The target is NADH-quinone oxidoreductase subunit C from Mycolicibacterium vinylchloridicum.

Target sequence: MFGISGSGDTSGYGRLVREVALPGSTPRPYGGYFDELVDRLAEVLGADAFGAAVERIVVFRGQLTLEIRRQHLVSVAQVLRDDEQLRFELCCGVSGVHYPDDAGRELHAFYPLMSITHNRRVQLEVACRD

Starting nanobody, numbered sequentially along the chain: QVQLQESGGGLVQAGGSLRLSCAASRSLSSVTLWNWYRQPPGMQRELVATIYHNGRIYYADSVKGRFTISRDRARNTVYLQMNSLKPEDTGVYYCNAIALDKATGLLNSYWGQGTQVTVSS

Structure prediction before any mutation:
């Protein structure tokens, strides 16, 4: 379970600290399959549940990241895993990153997911209090 | 607290039918979807059928044409009609709902405790 896809890094401190400011949400279009993925998740959840669960959507260096409110992580991950068009069945690990400037939510956990069925990737991010 | 309760499981001969029911203890105000999962002996839980909030339905390939998911919104109940049962359909069947609790704003995943289905050859 522990680790991330590719060059995952769980340093000797058990989490990473980053000084980089958090990005704002990326505007549409996201590009590639990302628009399809987000549209399907929104369709499955419905607008109200999607808005409640997904706080931010970021595309950076070819990676789609969905910031999920912590209390919704399990439900969203279940949908991503089990939906026929999504099938994000592989979690490549969990890593933590410290964002000092995100007051009250400084610890972010990252869950890189992979769909082997559809050859797609998405990362989930959850902000927590340190 | 919402609780889901499955019923209708049991022992049946191959080729037979069973109807599973899953009742919620109170109305779920914004159900995103209902699922039926099953866990065969010694295997991982697998999705069997889904009915989405918009009425679309999904079936796993192994049950298409034999199983039918339906819901009764007034009774807060979802059903799984299982026809032409095979020994490979044996397992514990779990009801699951994902719903937005409008009072708290939380999107929750609710699980039943499961009901045993055994199909004898």
């Amino acid at each position: 379970m522990f680790g991330i896809s590719g060059s995952g890094d769980t340093s000797g401190y058990g989490r990473l600290v980053r000084e980089v400011a958090l990005p704002g949400s990326t505007p549409r279009p996201y590009g590639g399959y990302f628009d399809e993925l987000v549209d399907r998740l929104a369709e499955v959840l419905g607008a109200d549940a999607f808005g409640a669960a997904v706080e931010r959507i970021v595309v950076f260096r070819g990676q789609l990241t969905l910031e999920i409110r912590r209390q919704h992580l399990v439900s969203v991950a279940q949908v991503l895993r089990d939906d026929e068009q999504l099938r994000f069945e592989l979690c490549c690990g969990v890593s933590g990153v410290h964002y000092p400037d995100d007051a009250g939510r400084e610890l972010h956990a990252f869950y890189p997911l992979m769909s082997i069925t559809h050859n797609r990737r998405v990362q989930l991010e959850v902000a927590c209090r340190d | 607290q919402v609780q889901l309760q499955e019923s209708g499981g049991g022992l049946v001969q191959a080729g037979g039918s069973l109807r599973l029911s899953c009742a919620a203890s109170r109305s779920l105000s914004s159900v995103t979807l209902w699922n039926w999962y099953r866990q065969p002996p010694g295997m991982q839980r697998e999705l069997v059928a889904t009915i989405y909030h918009n009425g679309r339905i999904y079936y796993a390939d192994s049950v298409k044409g034999r199983f039918t998911i339906s819901r009764d919104r007034a009774r807060n109940t979802v059903y799984l009609q299982m026809n032409s049962l095979k020994p490979e359909d044996t397992g514990v069947y779990y009801c699951n709902a994902i719903a937005l609790d409008k009072a708290t704003g939380l999107l929750n995943s609710y699980w039943g405790q499961g009901t045993q289905v055994t199909v004898s050859s």

Nothing here is measured in a lab: every structure and every effect on binding is a computed prediction.

Problem: Explain what p.Tyr52Glu, p.Ile98Asn and p.Gly105Ile together do to the nanobody's binding.

Solution: They are predicted to impair it severely. In the starting design, Tyr52 in CDR2 rests against the target's Val44 and hydrogen-bonds to its Asp83. In CDR3, Ile98 leans on target Gln78, and Gly105 grazes target Ala52 and His72. The variant cannot be placed reliably. Glutamate near Asp83 may be repelled, but no single replacement can be blamed.

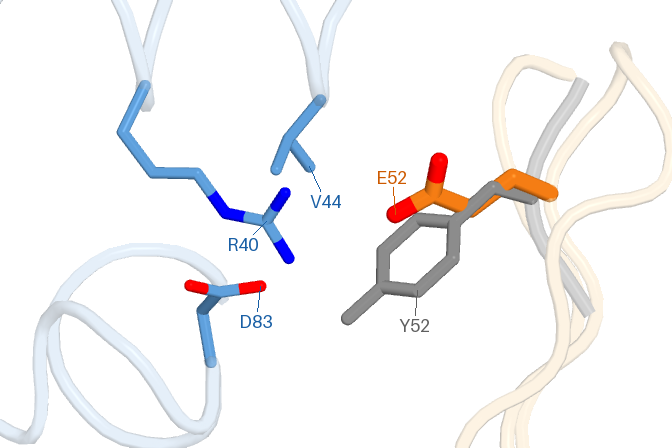
p.Tyr52Glu on the earlier pose near target Arg40, Val44 and Asp83, with the old side chain gray, the new one orange and target residues blue. Each close-up shows one of several predicted models, with close polar atoms joined by dashes; the description keeps to bonds found in a majority of the models.

Problem: Is p.Gly105Lys alone something I'd regret ordering, binding-wise?

Solution: Probably, as predicted binding gets much worse. The glycine only brushes the target's Ala52 and His72, and with lysine no dependable binding arrangement emerges. Such faint contacts do not explain so large a loss.

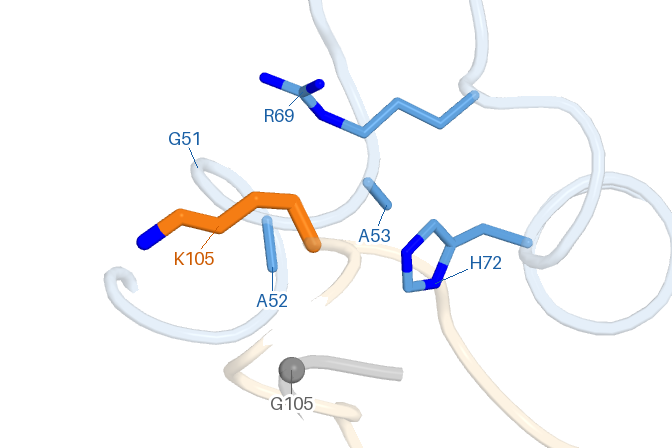
p.Gly105Lys on the earlier pose, near target Ala52, Arg69 and His72.

Problem: Suppose I introduce p.Asn108Ala. What happens to binding?

Solution: It is predicted to fall sharply, leaving the nanobody's position uncertain. Asn108 in CDR3 hardly meets the target, just skimming its Ser75. The asparagine may help shape the loop, though the contacts do not show this.

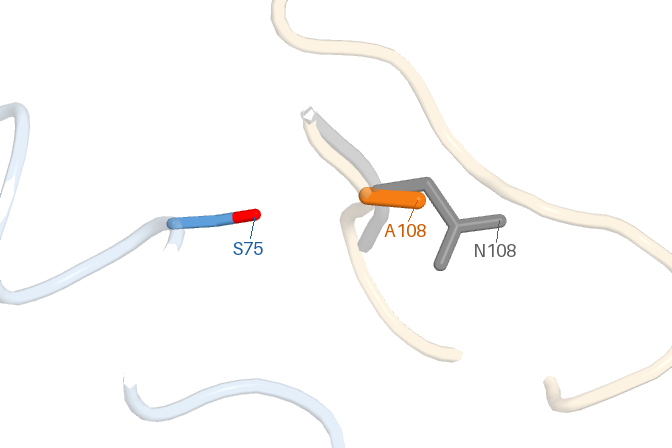
p.Asn108Ala on the earlier pose, beside target Ser75.

Problem: Does the variant with p.Asn35Ser, p.His53Lys and p.Tyr58His bind more tightly than the running best?

Solution: No, far less tightly in the prediction, with no trustworthy fit. Asn35 in CDR1 is marginal, near target Gln78. In CDR2, His53 hydrogen-bonds to the backbone of target Glu43 and lies against Gly46, while Tyr58 covers target Glu84 and hydrogen-bonds to Arg87. Either replacement in CDR2 could disturb a bond that needs a particular reach.

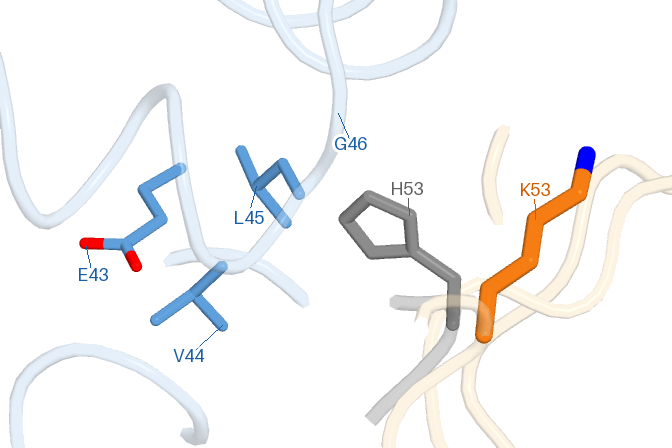
p.His53Lys on the earlier pose, beside target Glu43 to Gly46.

Problem: Explain what p.Thr32Val does to binding.

Solution: It greatly weakens modelled binding. Thr32 in CDR1 touches the target's Leu45 and hydrogen-bonds to its backbone, whereas the valine variant finds no secure placement. Valine is about the same size but has a methyl in place of the hydroxyl, which suggests that the hydrogen bond matters.

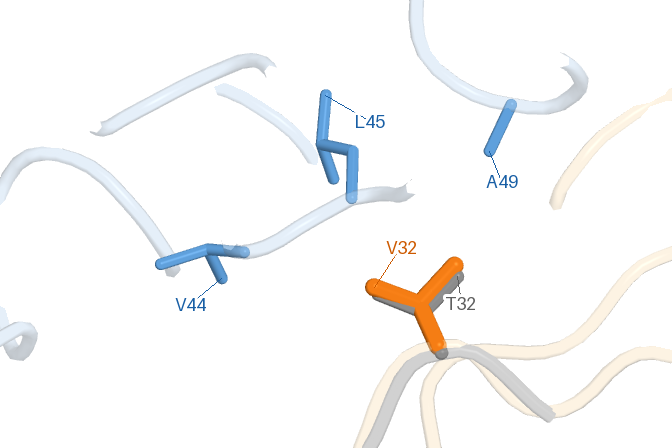
p.Thr32Val on the earlier pose, near target Val44, Leu45 and Ala49.

Problem: Would I regret ordering p.His53Val, p.Leu100Thr and p.Leu106Ser together?

Solution: Probably, since binding is expected to be far worse, and the complex is left unresolved. Valine cannot reproduce the bond from His53 to the target's Glu43 backbone. In CDR3, Leu100 lies across target Asp48, Ala49 and Ala52, and Leu106 against target Gln71. Smaller polar residues would plausibly cover these surfaces less well, but the three effects cannot be separated.

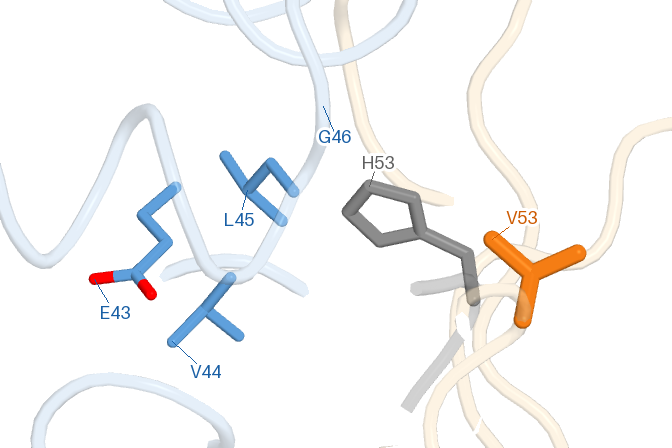
p.His53Val on the earlier pose, beside target Glu43 to Gly46.

Problem: Suppose I introduce p.Leu107Val. What happens to binding?

Solution: Predicted binding drops steeply. Leu107 in CDR3 nestles among the target's Ala49, His72 and Ser75, and its backbone hydrogen-bonds to the latter two. Valine yields no convincing complex. It is still hydrophobic, but being shorter and branched next to the backbone, it may fill this space poorly.

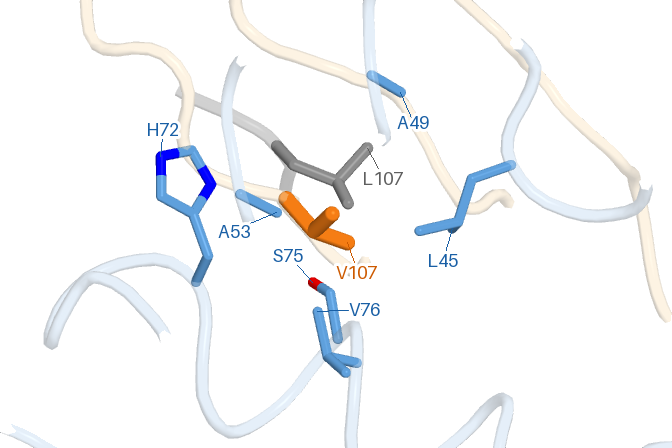
p.Leu107Val on the earlier pose, among target Ala49, His72 and Ser75.

Problem: Does the p.Thr32Met variant bind more tightly than the running best?

Solution: No, it is predicted to bind much less tightly, without a well-defined position. Like valine, methionine lacks the hydroxyl that can bond to the target's Leu45 backbone, and extra hydrophobic length apparently does not compensate.

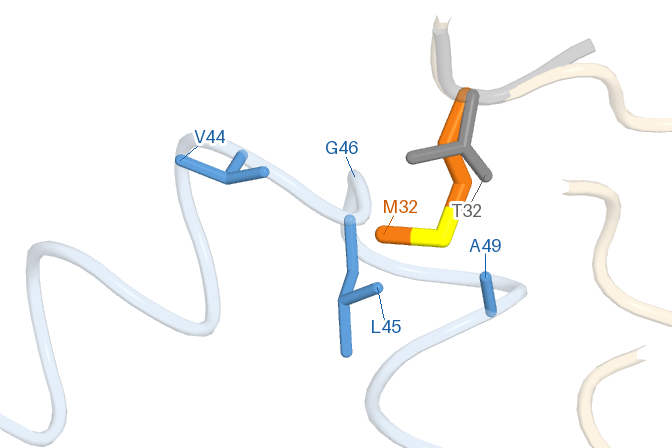
p.Thr32Met on the earlier pose, near target Val44, Leu45 and Gly46.

Problem: Explain what p.His53Asn, p.Arg56Ser and p.Leu106Thr together do to binding.

Solution: They badly impair predicted binding. Arg56 in CDR2 sits close to the target's Arg40, so serine would remove a like-charge pairing. However, the round also alters His53 at target Glu43 and Leu106 at target Gln71, and no firm arrangement results, so any benefit is hidden. The starting design remains the running best.

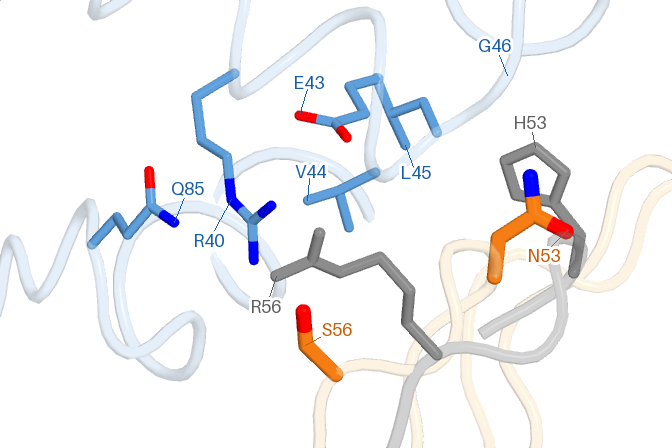
p.His53Asn and p.Arg56Ser, near target Arg40, Glu43 and Gly46.

Problem: Is the combination of p.Thr32Ser, p.Leu100Phe and p.Gly105Lys something I'd regret ordering?

Solution: No, predicted binding improves, and all three carry forward into the new running best. Ser32 keeps a hydroxyl, along with the contact and hydrogen bond to target Leu45. Phe100 meets the same target Asp48, Ala49 and Ala52 as leucine, perhaps covering the small alanines more fully with its ring. The Lys105 backbone bonds to target His72, and the nanobody's Leu107 now reaches target Leu45. This round cannot assign the credit, but it shows that Lys105, harmful alone, is tolerated in this setting.

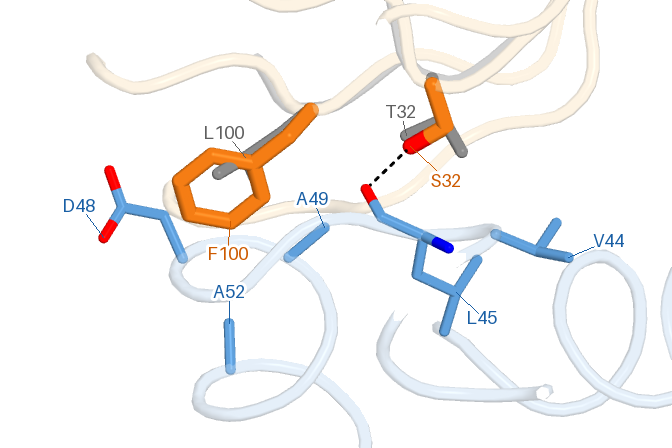
p.Leu100Phe and p.Thr32Ser, near target Leu45, Asp48, Ala49 and Ala52.

Problem: Suppose I now introduce p.Lys105Gly. What happens to binding?

Solution: Predicted binding stays about the same. Glycine makes the same backbone hydrogen bond to the target's His72, so the lysine side chain seems dispensable. The previous gain therefore appears to come from Ser32, Phe100 or both. The running best keeps Lys105.

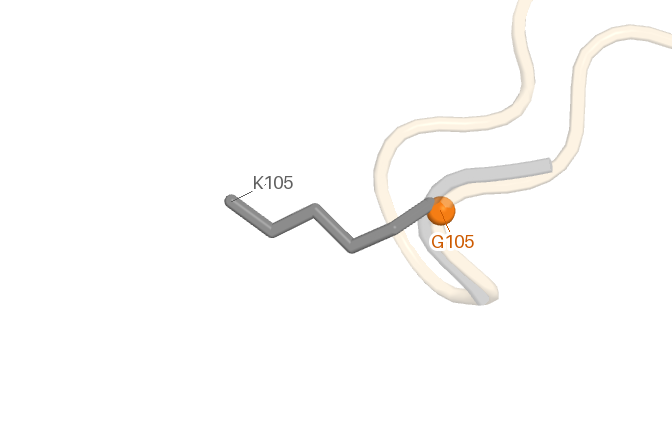
p.Lys105Gly, with no target residue near enough to be drawn.

Problem: Does the p.Asn108Phe variant bind more tightly than the running best?

Solution: No, its computed binding is far weaker. Asn108 skims target Ser75, while phenylalanine finds no lasting contact and the nanobody shifts. Hydrogen bonds are lost from Tyr52 to target Arg40, from the Lys105 backbone to target His72, and from the Leu107 backbone to target Ser75. Since both alanine and phenylalanine fare badly, asparagine probably supports the loop's shape.

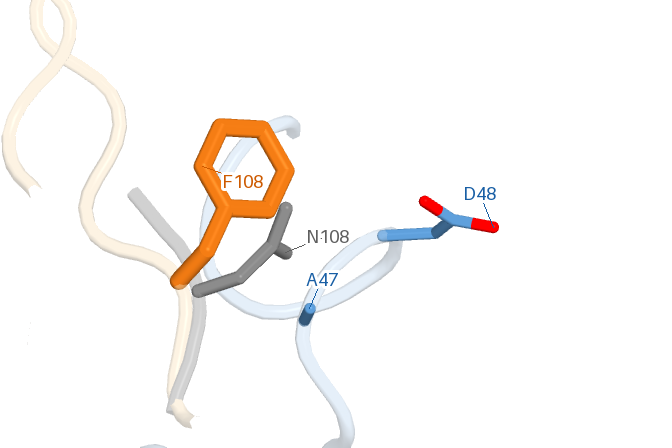
p.Asn108Phe near target Ala47 and Asp48, with the old binder laid onto the new pose.

Problem: Explain what p.Ser32Thr, p.His53Asp and p.Tyr58Arg together do to binding.

Solution: They are predicted to weaken it greatly, and no credible complex forms. Thr32 bonds to target Leu45 in the starting design, just as serine does, so suspicion falls more on CDR2. Asp53 could be repelled by target Glu43, whose backbone the histidine binds. Arg58 gives up the ring over target Glu84 and brings positive charge toward target Arg87. Neither is tested alone.

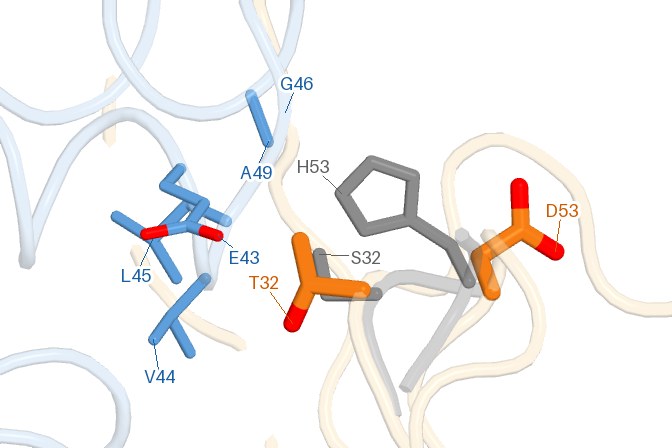
p.Ser32Thr and p.His53Asp on the earlier pose, near target Glu43, Leu45 and Gly46.

Problem: Is p.Ser109Asn something I'd regret ordering?

Solution: No, it improves predicted binding and joins the running best. Ser109 in CDR3 hydrogen-bonds to target Gln78 and, through its backbone, to target Ser75. Asn109 bonds to both, probably with its longer amide side chain, which can donate and accept. The gain comes despite lost contacts between Ile98 and target Gln78, the Lys105 backbone and target His72, and Leu107 and target Leu45.

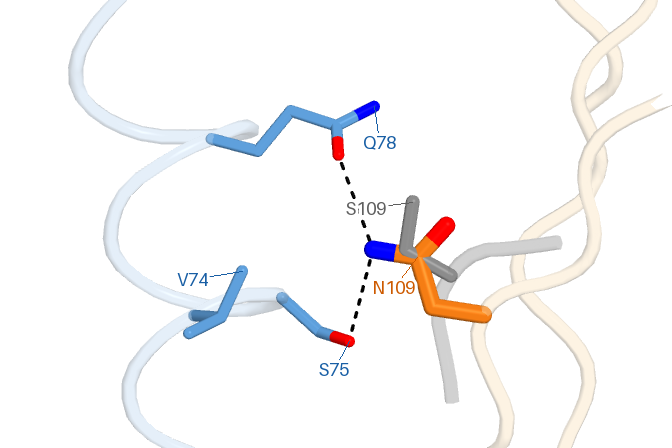
p.Ser109Asn beside target Val74, Ser75 and Gln78.

Problem: Suppose I introduce p.Tyr52Ile, p.Asn96Leu and p.Leu106Gln. What happens to binding?

Solution: It decreases heavily in the prediction, and the fit becomes doubtful. Tyr52 bonds to the target's Arg40 and Asp83, and Asn96 in CDR3 to its Gln78. Isoleucine and leucine side chains can make none of these bonds, a likely cost. Leu106 by now only grazes target Gln71 and His72, and its share is unknown.

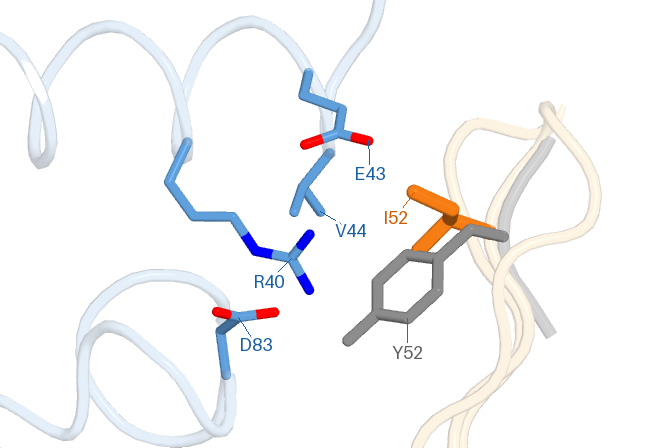
p.Tyr52Ile near target Arg40, Val44 and Asp83.

Problem: Does the variant with p.Tyr58Gln, p.Leu107His and p.Asn109Leu bind more tightly than the running best?

Solution: No, it is expected to bind far less tightly and has no settled placement. It removes the Tyr58 ring from target Glu84 and Arg87, puts a polar ring where Leu107 fits against target His72 and Ser75, and takes away the Asn109 amide beside target Ser75 and Gln78. Any of these could be responsible.

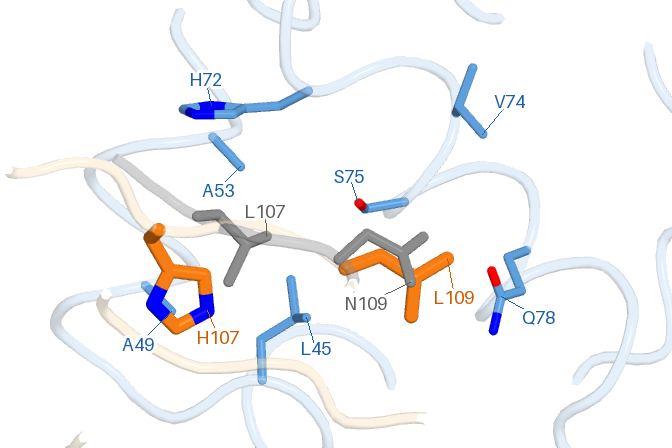
p.Leu107His and p.Asn109Leu on the earlier pose, near target His72, Ser75 and Gln78.

Problem: Explain what p.Tyr52Trp, p.Arg56Met and p.Asn96Gly together do to binding.

Solution: They strongly reduce modelled binding and leave the complex undefined. Tryptophan is aromatic but lacks the tyrosine hydroxyl suited to target Arg40 and Asp83. Methionine removes the like charge near Arg40, but also the salt bridge that Arg56 now makes with target Glu43. Glycine has no side chain to offer target Gln78. These losses may add up.

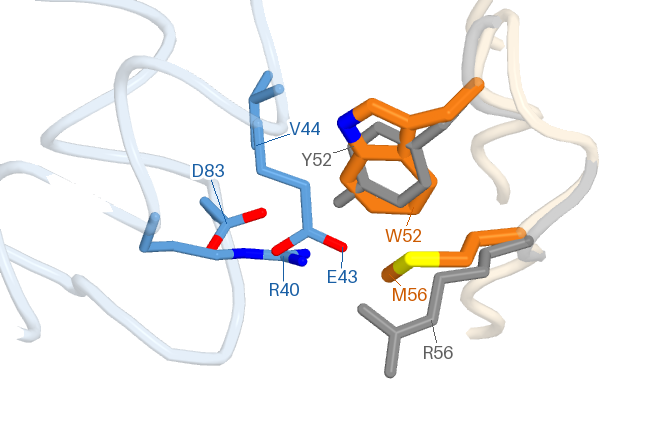
p.Tyr52Trp and p.Arg56Met on the earlier pose, near target Arg40, Glu43 and Asp83.

The best design overall carries p.Thr32Ser, p.Leu100Phe, p.Gly105Lys and p.Ser109Asn. It has a confidently modelled interface and is predicted to bind far better than the start.

Final sequence: QVQLQESGGGLVQAGGSLRLSCAASRSLSSVSLWNWYRQPPGMQRELVATIYHNGRIYYADSVKGRFTISRDRARNTVYLQMNSLKPEDTGVYYCNAIAFDKATKLLNNYWGQGTQVTVSS

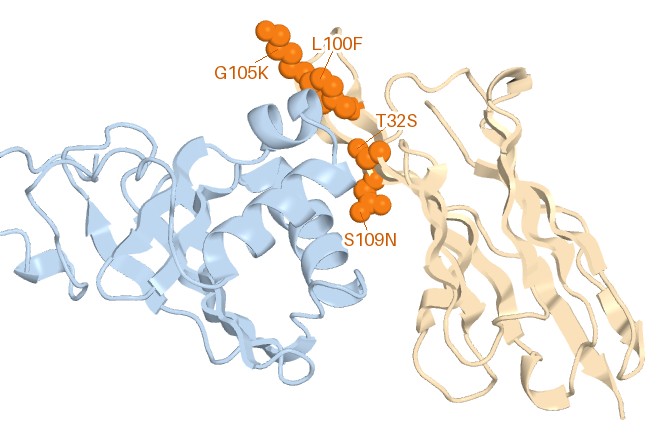
The whole final complex, with the target pale blue, the nanobody pale orange and the changed side chains as orange spheres.

Against the target's helical surface from Arg40 to Ala52, the predictions favor a small hydroxyl side chain at nanobody position 32 for the Leu45 backbone, and a large hydrophobic one at 100 over the alanines. Along the target helix bearing His72, Ser75 and Gln78, they favor leucine at 107 and asparagine at 109, with Asn108 retained beside them.

The nanobody's Tyr52, His53, Arg56, Tyr58 and Asn96 supply polar contacts and seem worth keeping, though they are only ever replaced in combinations. Ile98 ends up against target Ser75. Framework Tyr37 and Leu47, never varied, meet target Asp82, and Tyr37 bonds to both Gln78 and Asp82.

The predictions argue against valine or methionine at 32, shortening Leu107 to valine, and treating Asn108 as free to change because it makes so little contact. They also suggest caution in replacing several hydrogen-bonding residues at once.